# Fitting a minibinder to the loops of a bacterial HIT protein

This site on a bacterial histidine triad (HIT) protein is mostly loops, where nonpolar side chains lie among polar side chains and backbone groups. The chemical problem is to cover the greasy parts without stranding polar groups away from water. Every structure and binding effect here is a prediction; none of these binders has been made or assayed.

The target sequence: MSSVPSTAFRLHPQLHEDTIHLGDFPLCQLLLLKNATLPWYILVPMLPGLREIHDLSRAHQHQLVDESSQLAMLMQQLHSPSKLNIAALGNMVPQLHLHHIARYESDPAWPGPVWGNLPAAAYDEAALEQLVERLHAHMPAFFTFARPWER

The starting binder, 89 residues long: MTVEEVFREQVAFLRDKMIEYGVPESEITGIDEDKLRRDIARAMREGIVQSIQNLYREIVNIIVENLDDAEPKVDLRIAVMEYMDRHLQ

Modelled complex:
């Protein structure tokens, strides 16, 4: 990390490696974790130097909650979870990122947290394409799909 | 196009057809301009609004690509989203 704060946003390399970029809300990138065991999304506010939610201005905190809520409603519609788990865990990746995880009473980690308790499972190309097609039917107008998911 | 721009184009079209068919302007009493503007706005919301929202999103994305600083990019996108929610829903 630079010793002088940058005004540009850069996604942490570990998040970049572990996820697929689906697109952007006005404040947050929407990422999909590369583990198909559960629908697991991550929102990352596109502002530099953020470690905690309180580093955001009050207005940006409200926007984060709005975008998190929109994602949560989408996840209910697409994935029918028993519960959502929403958390900001940043001991390994300190850049502020907010997990959104669809949980099922039948999932491998229930009722515990998913960290350290899920098997590895790759997404295949057909599953990703189907997910993106469903996203296109449901995302709000101001969401911008990343390449290659553009229509 | 704005509601007012669409409105003016439709009025001009009507006036041209009146001239073409020889209809006296006096027989076009009672045109409710407020109602016509409301009808245009409704059509824009129900079918054209999505195209206008897509256009605003694309214009904003082009503008932000020319900005280096993250906060103005984010804030412009938020402002346009709020505008669309307030005026184009």
């Amino acid at each position: 990390m630079s010793s002088v704060p940058s005004t540009a946003f850069r996604l942490h390399p570990q998040l970049h490696e572990d996820t697929i970029h689906l697109g952007d809300f006005p404040l947050c990138q929407l990422l999909l974790l590369k583990n198909a065991t559960l629908p697991w999304y991550i929102l990352v506010p596109m502002l530099p130097g953020l470690r905690e939610i309180h580093d955001l201005s009050r207005a940006h905190q409200h926007q984060l909650v709005d975008e998190s809520s929109q994602l949560a409603m989408l996840m209910q519609q697409l994935h029918s979870p028993s519960k959502l788990n929403i958390a900001a865990l940043g001991n390994m990746v300190p850049q502020l990122h907010l997990h959104h995880i669809a949980r099922y009473e039948s999932d491998p980690a229930w009722p515990g947290p998913v960290w350290g308790n899920l098997p590895a499972a790759a997404y295949d190309e057909a599953a990703l394409e189907q997910l993106v097609e469903r996203l296109h039917a449901h995302m709000p107008a101001f969401f911008t799909f990343a390449r290659p998911w553009e229509r | 196009m704005t509601v007012e721009e669409v409105f003016r184009e439709q009025v001009a079209f009507l006036r041209d057809k009146m001239i073409e068919y020889g209809v006296p302007e006096s027989e076009i009493t009672g045109i409710d301009e407020d109602k016509l503007r409301r009808d245009i706005a409704r059509a824009m919301r129900e079918g054209i609004v999505q195209s206008i929202q897509n256009l605003y999103r694309e214009i904003v994305n082009i503008i932000v690509e020319n900005l280096d600083d993250a906060e103005p990019k984010v804030d412009l996108r938020i402002a346009v989203m709020e505008y669309m929610d307030r005026h184009l829903q």

The binder meets the target through helix 3, helix 4 and the loop between them. Each variant makes replacements in the binder and is compared with the running best, initially the starting design.

## Asn61 to Asp, Ala70 to Gly

Asn61 in helix 3 hydrogen bonds to the target's Thr144. Ala70 in helix 4 forms a backbone hydrogen bond with the target's Thr7 and rests against Ala8, Phe9 and Leu47. The pair is expected to reduce affinity and is dropped.

Asp61 has no lasting contact and Gly70 only grazes the target. The binder's Arg77 gains backbone partners, but Arg57 and Asp69 lose their hydrogen bonds. Glycine may loosen the helix's start, though either replacement could be responsible.

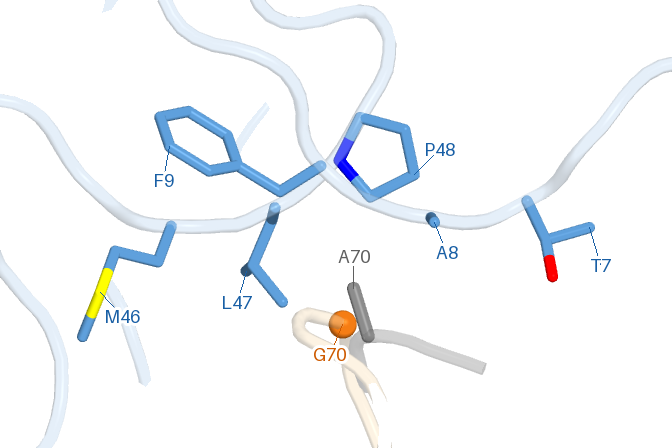
Ala70 to Gly near the target's Thr7, Ala8, Phe9 and Leu47, with the old side chain gray, the new orange and target residues blue. Here and below, any dashes link polar atoms that lie close in one sampled model; the discussion ignores those that don't recur across predictions.

## Asp68 to Ile, Val74 to Arg, Ile78 to Phe

Loop residue Asp68 brushes the target's Thr7 and Ala8. In helix 4, Val74 nestles against the target's Leu27, Met46 and Leu47, and Ile78 against its Gln63. This variant is a much poorer predicted binder and is discarded.

No reliable pose emerges. Forcing a charged arginine into a hydrophobic patch is a plausible cause, but it is not tested alone.

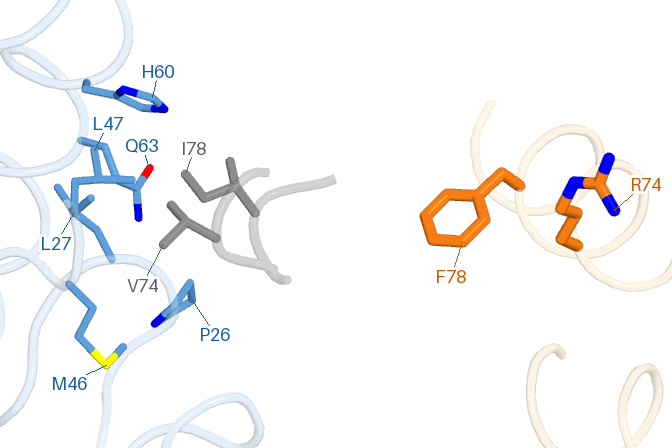
Val74 to Arg and Ile78 to Phe, overlaid on the earlier pose near the target's Leu27, Met46, Leu47 and Gln63.

## Arg77 to Gln

Arg77 in helix 4 lies against the target's Pro26. With glutamine, the modelled interaction gets weaker, so arginine stays.

Gln77 still touches Pro26, so the contacts do not explain the loss. A positive charge may help here, with the target's Asp24 nearby.

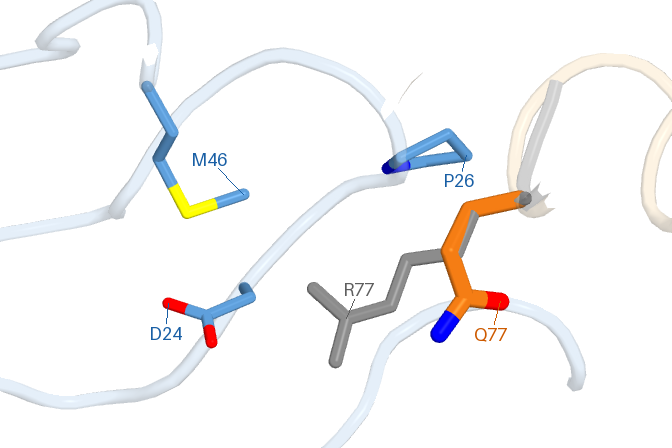
Arg77 to Gln beside the target's Asp24, Pro26 and Met46.

## Asp69 to Ser, Ala70 to Phe, Val74 to Phe

Asp69 in the loop and Ala70 both hydrogen bond to the target's Thr7, while Val74 covers its Leu27, Met46 and Leu47. The set is expected to reduce affinity sharply and is not kept.

The binder cannot be placed with confidence. Aromatic rings probably need more room than these small, closely packed residues leave.

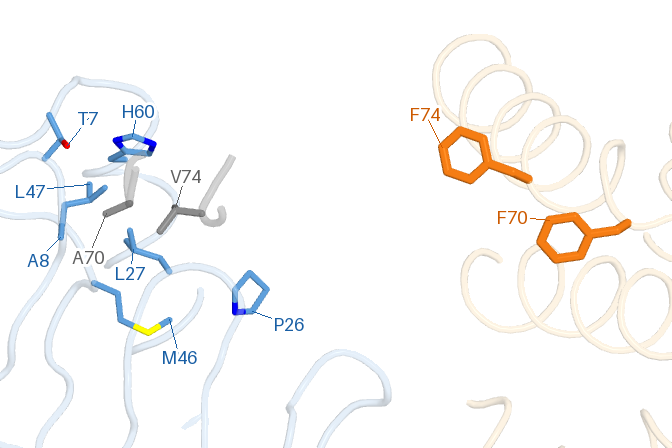
Ala70 to Phe and Val74 to Phe, superimposed on the earlier pose by the target's Thr7, Ala8, Met46 and Leu47.

## Val74 to Ala, Asp75 to Leu, Arg77 to Gln

Along helix 4, Val74 fills that same patch, Asp75 hydrogen bonds to the target's His60, and Arg77 touches its Pro26. The result is expected to be a far weaker binder, leaving the starting design as the running best.

Again the pose is uncertain. Alanine offers less packing surface and leucine's side chain cannot hydrogen bond, which likely compounds the cost of Gln77.

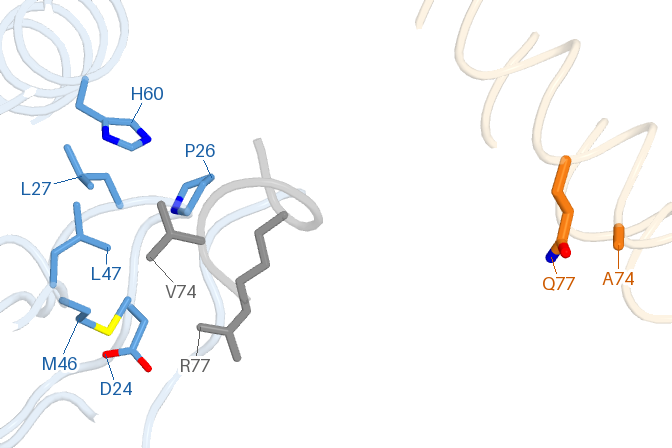
Val74 to Ala and Arg77 to Gln, laid over the earlier pose near the target's Pro26, Leu27, Met46 and Leu47.

## Gln53 to Arg, Arg77 to Lys, Asp85 to Gln

Gln53 in helix 3 touches the target's Ala141, Arg77 meets its Pro26, and Asp85 in helix 4 skims its Phe142. This is a better predicted binder and becomes the running best.

Arg53 hydrogen bonds to the target's Met139 backbone and lies along Met139, Ala141 and Phe145. Lys77 keeps Pro26, and Gln85 settles against Phe142. The binder's Val49 and Ile52 join the interface, although Arg57 loses its backbone bond. Broader coverage of this target loop may explain the shared gain.

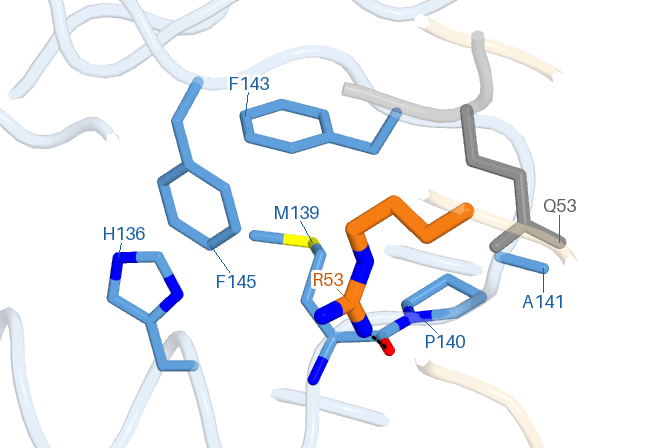
Gln53 to Arg near the target's Met139, Ala141 and Phe145, with the old binder overlaid on the new pose.

## Val49 to Arg, Val64 to Tyr

In helix 3, Val49 touches the target's Ala141 and Val64 has no persistent partner. The modelled interaction gets much stronger, and both replacements carry forward.

Arg49 hydrogen bonds to the target's Ala137 backbone and stretches across His138, Pro140 and Ala141, while Tyr64 only brushes Met46. The binder's Lys77 also gains a bond to the target's Pro26 backbone, and Tyr56 reaches Phe143. Arginine seems the likelier contributor, since its stem can pack while its tip donates to a carbonyl, but it is not isolated.

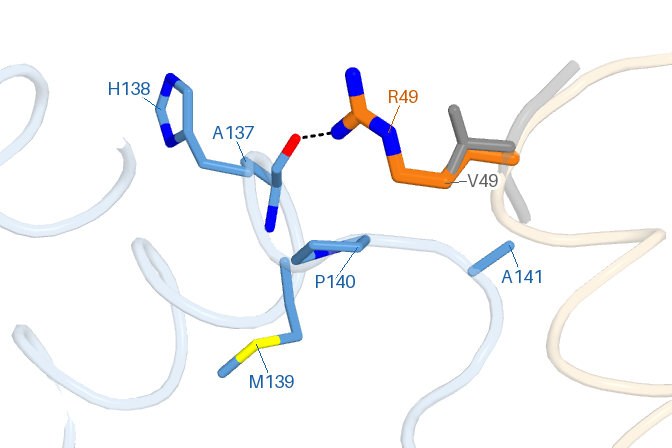
Val49 to Arg against the target's Ala137, His138, Pro140 and Ala141.

## Arg53 to Tyr, Tyr56 to Trp, Tyr64 to Trp

Arg53 now bonds to the target's backbone at His136, Met139 and Pro140. Also in helix 3, Tyr56 leans on the target's Phe142 and Phe143, and Tyr64 grazes its Met46. Together the replacements give a far poorer predicted binder and are set aside.

Tyr53 retains only Ala141, and neither tryptophan holds a contact. The binder's Arg49 loses its hydrogen bond and Ile52 its packing, suggesting that the bulky rings unseat helix 3.

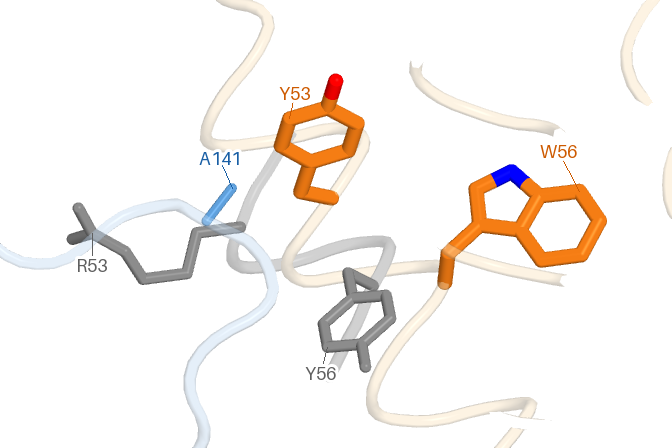
Arg53 to Tyr and Tyr56 to Trp near the target's Ala141, with the old binder placed on the new pose.

## Tyr56 to Arg, Glu71 to Tyr, Met84 to Pro

Tyr56 and helix 4's Met84 both contact the target's Phe142, while Glu71 lies against its Leu47 and His60. This combination is expected to be a much weaker binder and goes no further.

No dependable pose is found. Proline tends to break helices, and arginine puts charge beside a nonpolar ring; either could be disruptive.

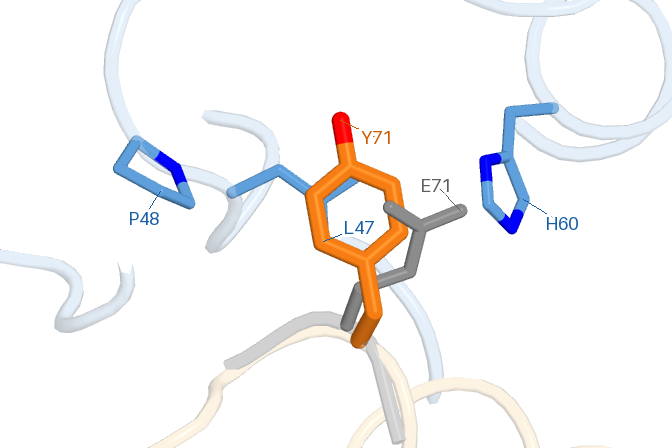
Glu71 to Tyr beside the target's Leu47, Pro48 and His60.

## Met81 to Gln

Met81 in helix 4 rests on the target's Phe142. Glutamine is expected to reduce affinity greatly, so methionine remains.

Gln81 touches the target's Pro26 and Phe142 and even hydrogen bonds to Gln63, but the binder's Arg49 and Arg53 shed contacts. The new bond probably cannot repay the cost of taking an amide out of water and placing it between nonpolar rings.

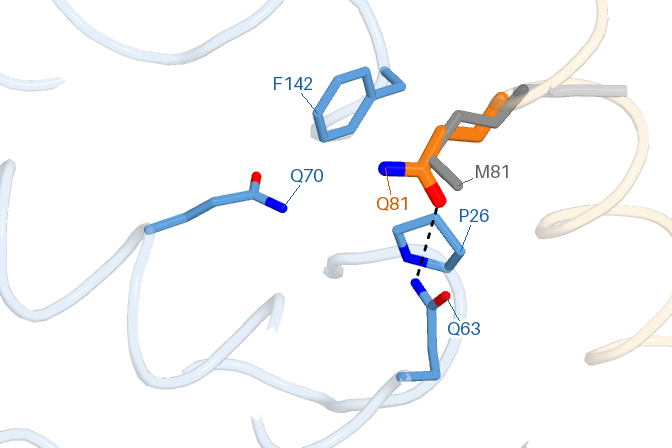
Met81 to Gln among the target's Pro26, Gln63 and Phe142.

## Gln10 to Leu

Gln10 in helix 1 makes no regular contact with the target. The leucine variant is expected to be a stronger binder and takes over as the running best.

Leu10 is also away from the interface, and the binder's Arg53 loses its bond to the target's Pro140. Contacts do not account for the gain; leucine might stabilize the binder's own fold.

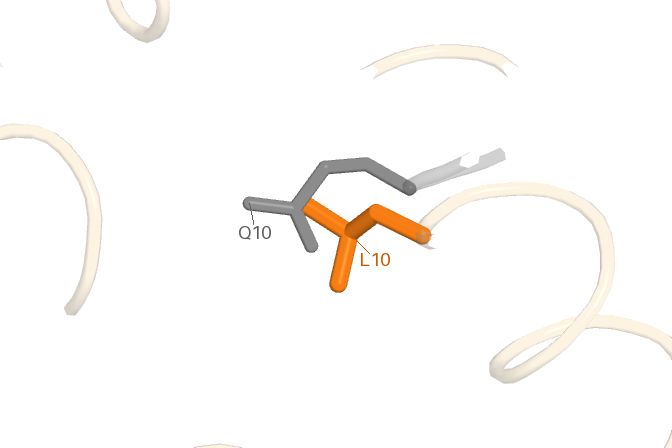
Gln10 to Leu, with no target residue close enough to draw.

## Ile78 to Arg

Ile78 sits against the target's Gln63. With arginine, the modelled interaction gets far weaker, and isoleucine is retained.

The complex has no trustworthy pose. Since the variant containing Phe78 also fared badly, this position may have little room for larger side chains.

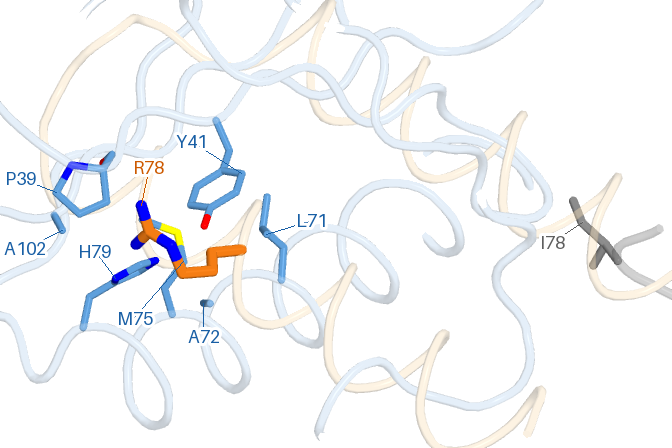
Ile78 to Arg, overlaid on the earlier pose, with the target's Tyr41, Leu71, Met75 and His79 drawn.

## Asp75 to Glu, Gln85 to Met

Asp75 hydrogen bonds to the target's His60, and Gln85 touches its Phe142. Predicted affinity is essentially unchanged, so the running best stands.

Both new residues keep those contacts, although the binder's Glu71 slips off His60. Preserving the carboxylate at 75 and a long side chain at 85 appears sufficient.

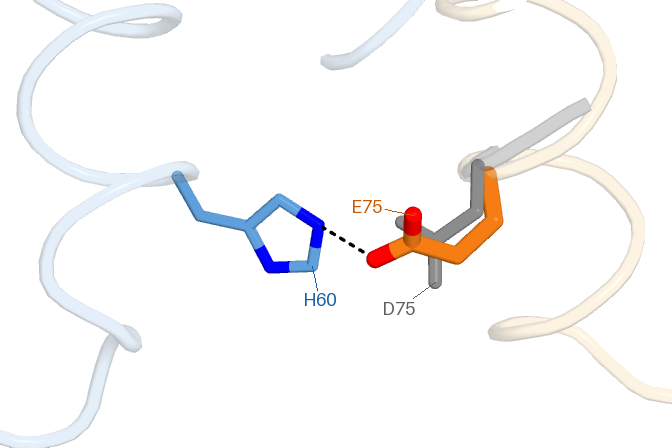
Asp75 to Glu next to the target's His60.

## Tyr56 to Lys

Tyr56 lies against the target's Phe142. Lysine makes a much poorer predicted binder and is not adopted.

No convincing pose remains. A flexible, charged chain is presumably a poor substitute for ring-against-ring packing, in line with the variant containing Arg56.

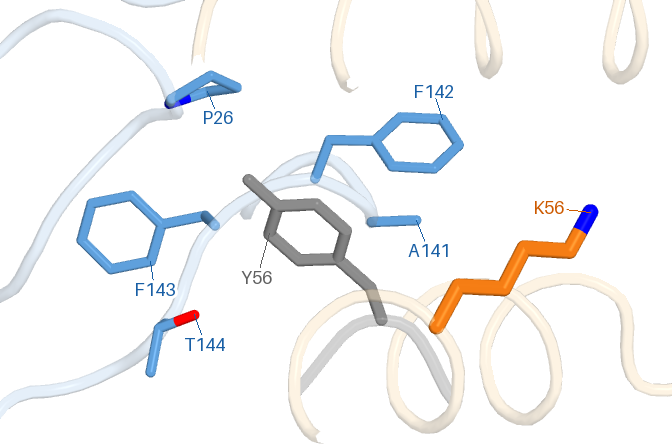
Tyr56 to Lys, superimposed on the earlier pose near the target's Ala141, Phe142 and Phe143.

## Tyr56 to Ser, Met84 to Ile

Both original residues pack against the target's Phe142. This variant is expected to be a weaker binder and is left behind.

Ile84 keeps the contact, whereas Ser56 hardly reaches the target's Ala141 and Phe142. Losing the ring is the likelier cause.

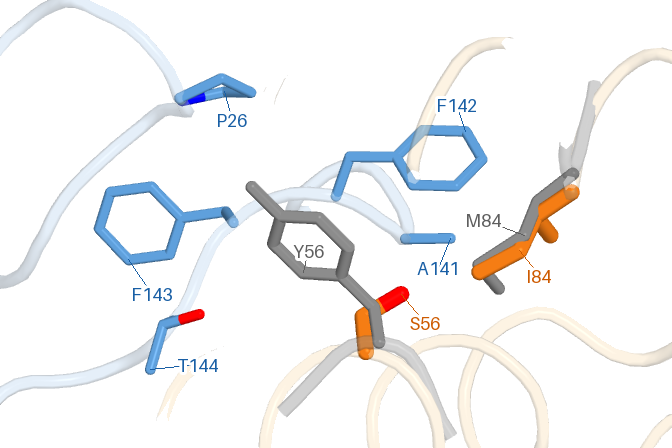
Tyr56 to Ser and Met84 to Ile around the target's Ala141 and Phe142.

## Ile52 to Tyr, Arg53 to Ala, Arg57 to Lys

In helix 3, Ile52 covers the target's Ala141 and Phe142, Arg53 bonds to its Met139 backbone, and Arg57 touches its Thr144. The modelled interaction stays about the same, and the running best is kept.

Tyr52 only skims Ala141, and Ala53 touches it without the hydrogen bond. Lys57 keeps Thr144 and adds a salt bridge to the target's Glu150, while the binder's Tyr56 and Val60 also reach Thr144. These gains may offset the losses.

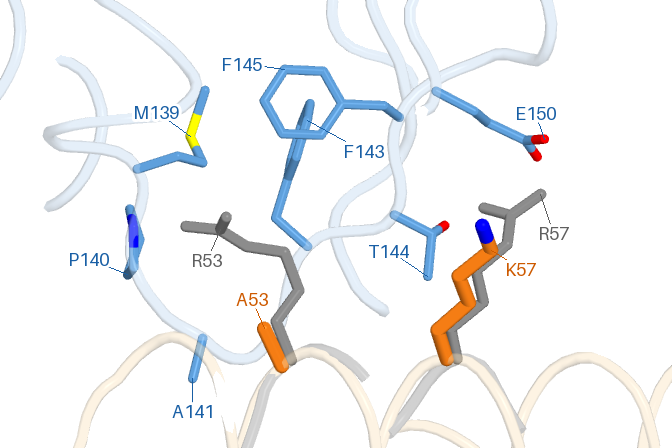
Arg53 to Ala and Arg57 to Lys near the target's Met139, Ala141, Thr144 and Glu150.

## Glu71 to Thr, Lys77 to Phe

Glu71 contacts the target's Leu47 and His60, while Lys77 packs against its Pro26 and bonds to that residue's backbone. The pair is expected to reduce affinity substantially and is rejected.

Thr71 scarcely reaches Leu47. Phe77 touches the target's Pro26, Gln63 and Phe142 but lacks the hydrogen bond, and the binder's Asp69 loses its bond to Thr7. Extra packing apparently cannot make up for these losses.

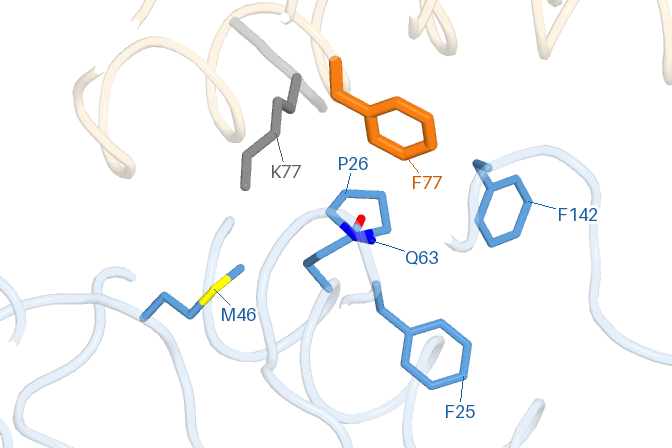
Lys77 to Phe among the target's Pro26, Gln63 and Phe142.

## The resulting design

The overall best is the Gln10 to Leu variant, which also carries Arg49, Arg53, Tyr64, Lys77 and Gln85. It is a far better predicted binder than the start, with a confidently modelled interface.

Its sequence: MTVEEVFRELVAFLRDKMIEYGVPESEITGIDEDKLRRDIARAMREGIRQSIRNLYREIVNIIYENLDDAEPKVDLKIAVMEYMQRHLQ

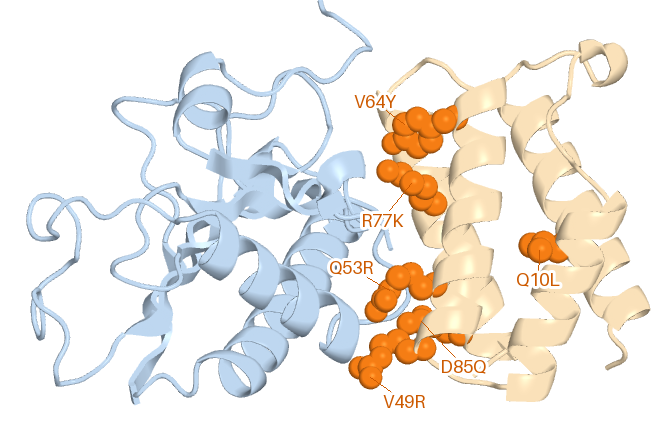
The final complex, with the target pale blue, the binder pale orange and side chains that differ from the start as orange spheres.

## What this target wants

The predictions favor nonpolar packing around the target's Phe142 from the binder's Ile52, Tyr56, Met81 and Met84, with the clearest evidence for Tyr56 and Met81. They also favor compact Ala70 and Val74 by the target's Thr7 and Leu47 respectively, and Ile78 against its Gln63.

Around that packing, they favor long, positive side chains that reach target backbone: Arg49 to Ala137, Lys77 to Pro26 and, less strictly, Arg53 to Met139. Carboxylates at binder positions 69 and 75 suit the target's Thr7 and His60, and Glu71 covers its Leu47.

The predictions argue against positive charge at binder positions 56 and 78, and glutamine at 77 or 81. On evidence from combined replacements only, they also discourage resizing 70 or 74, shortening 71, and proline within helix 4.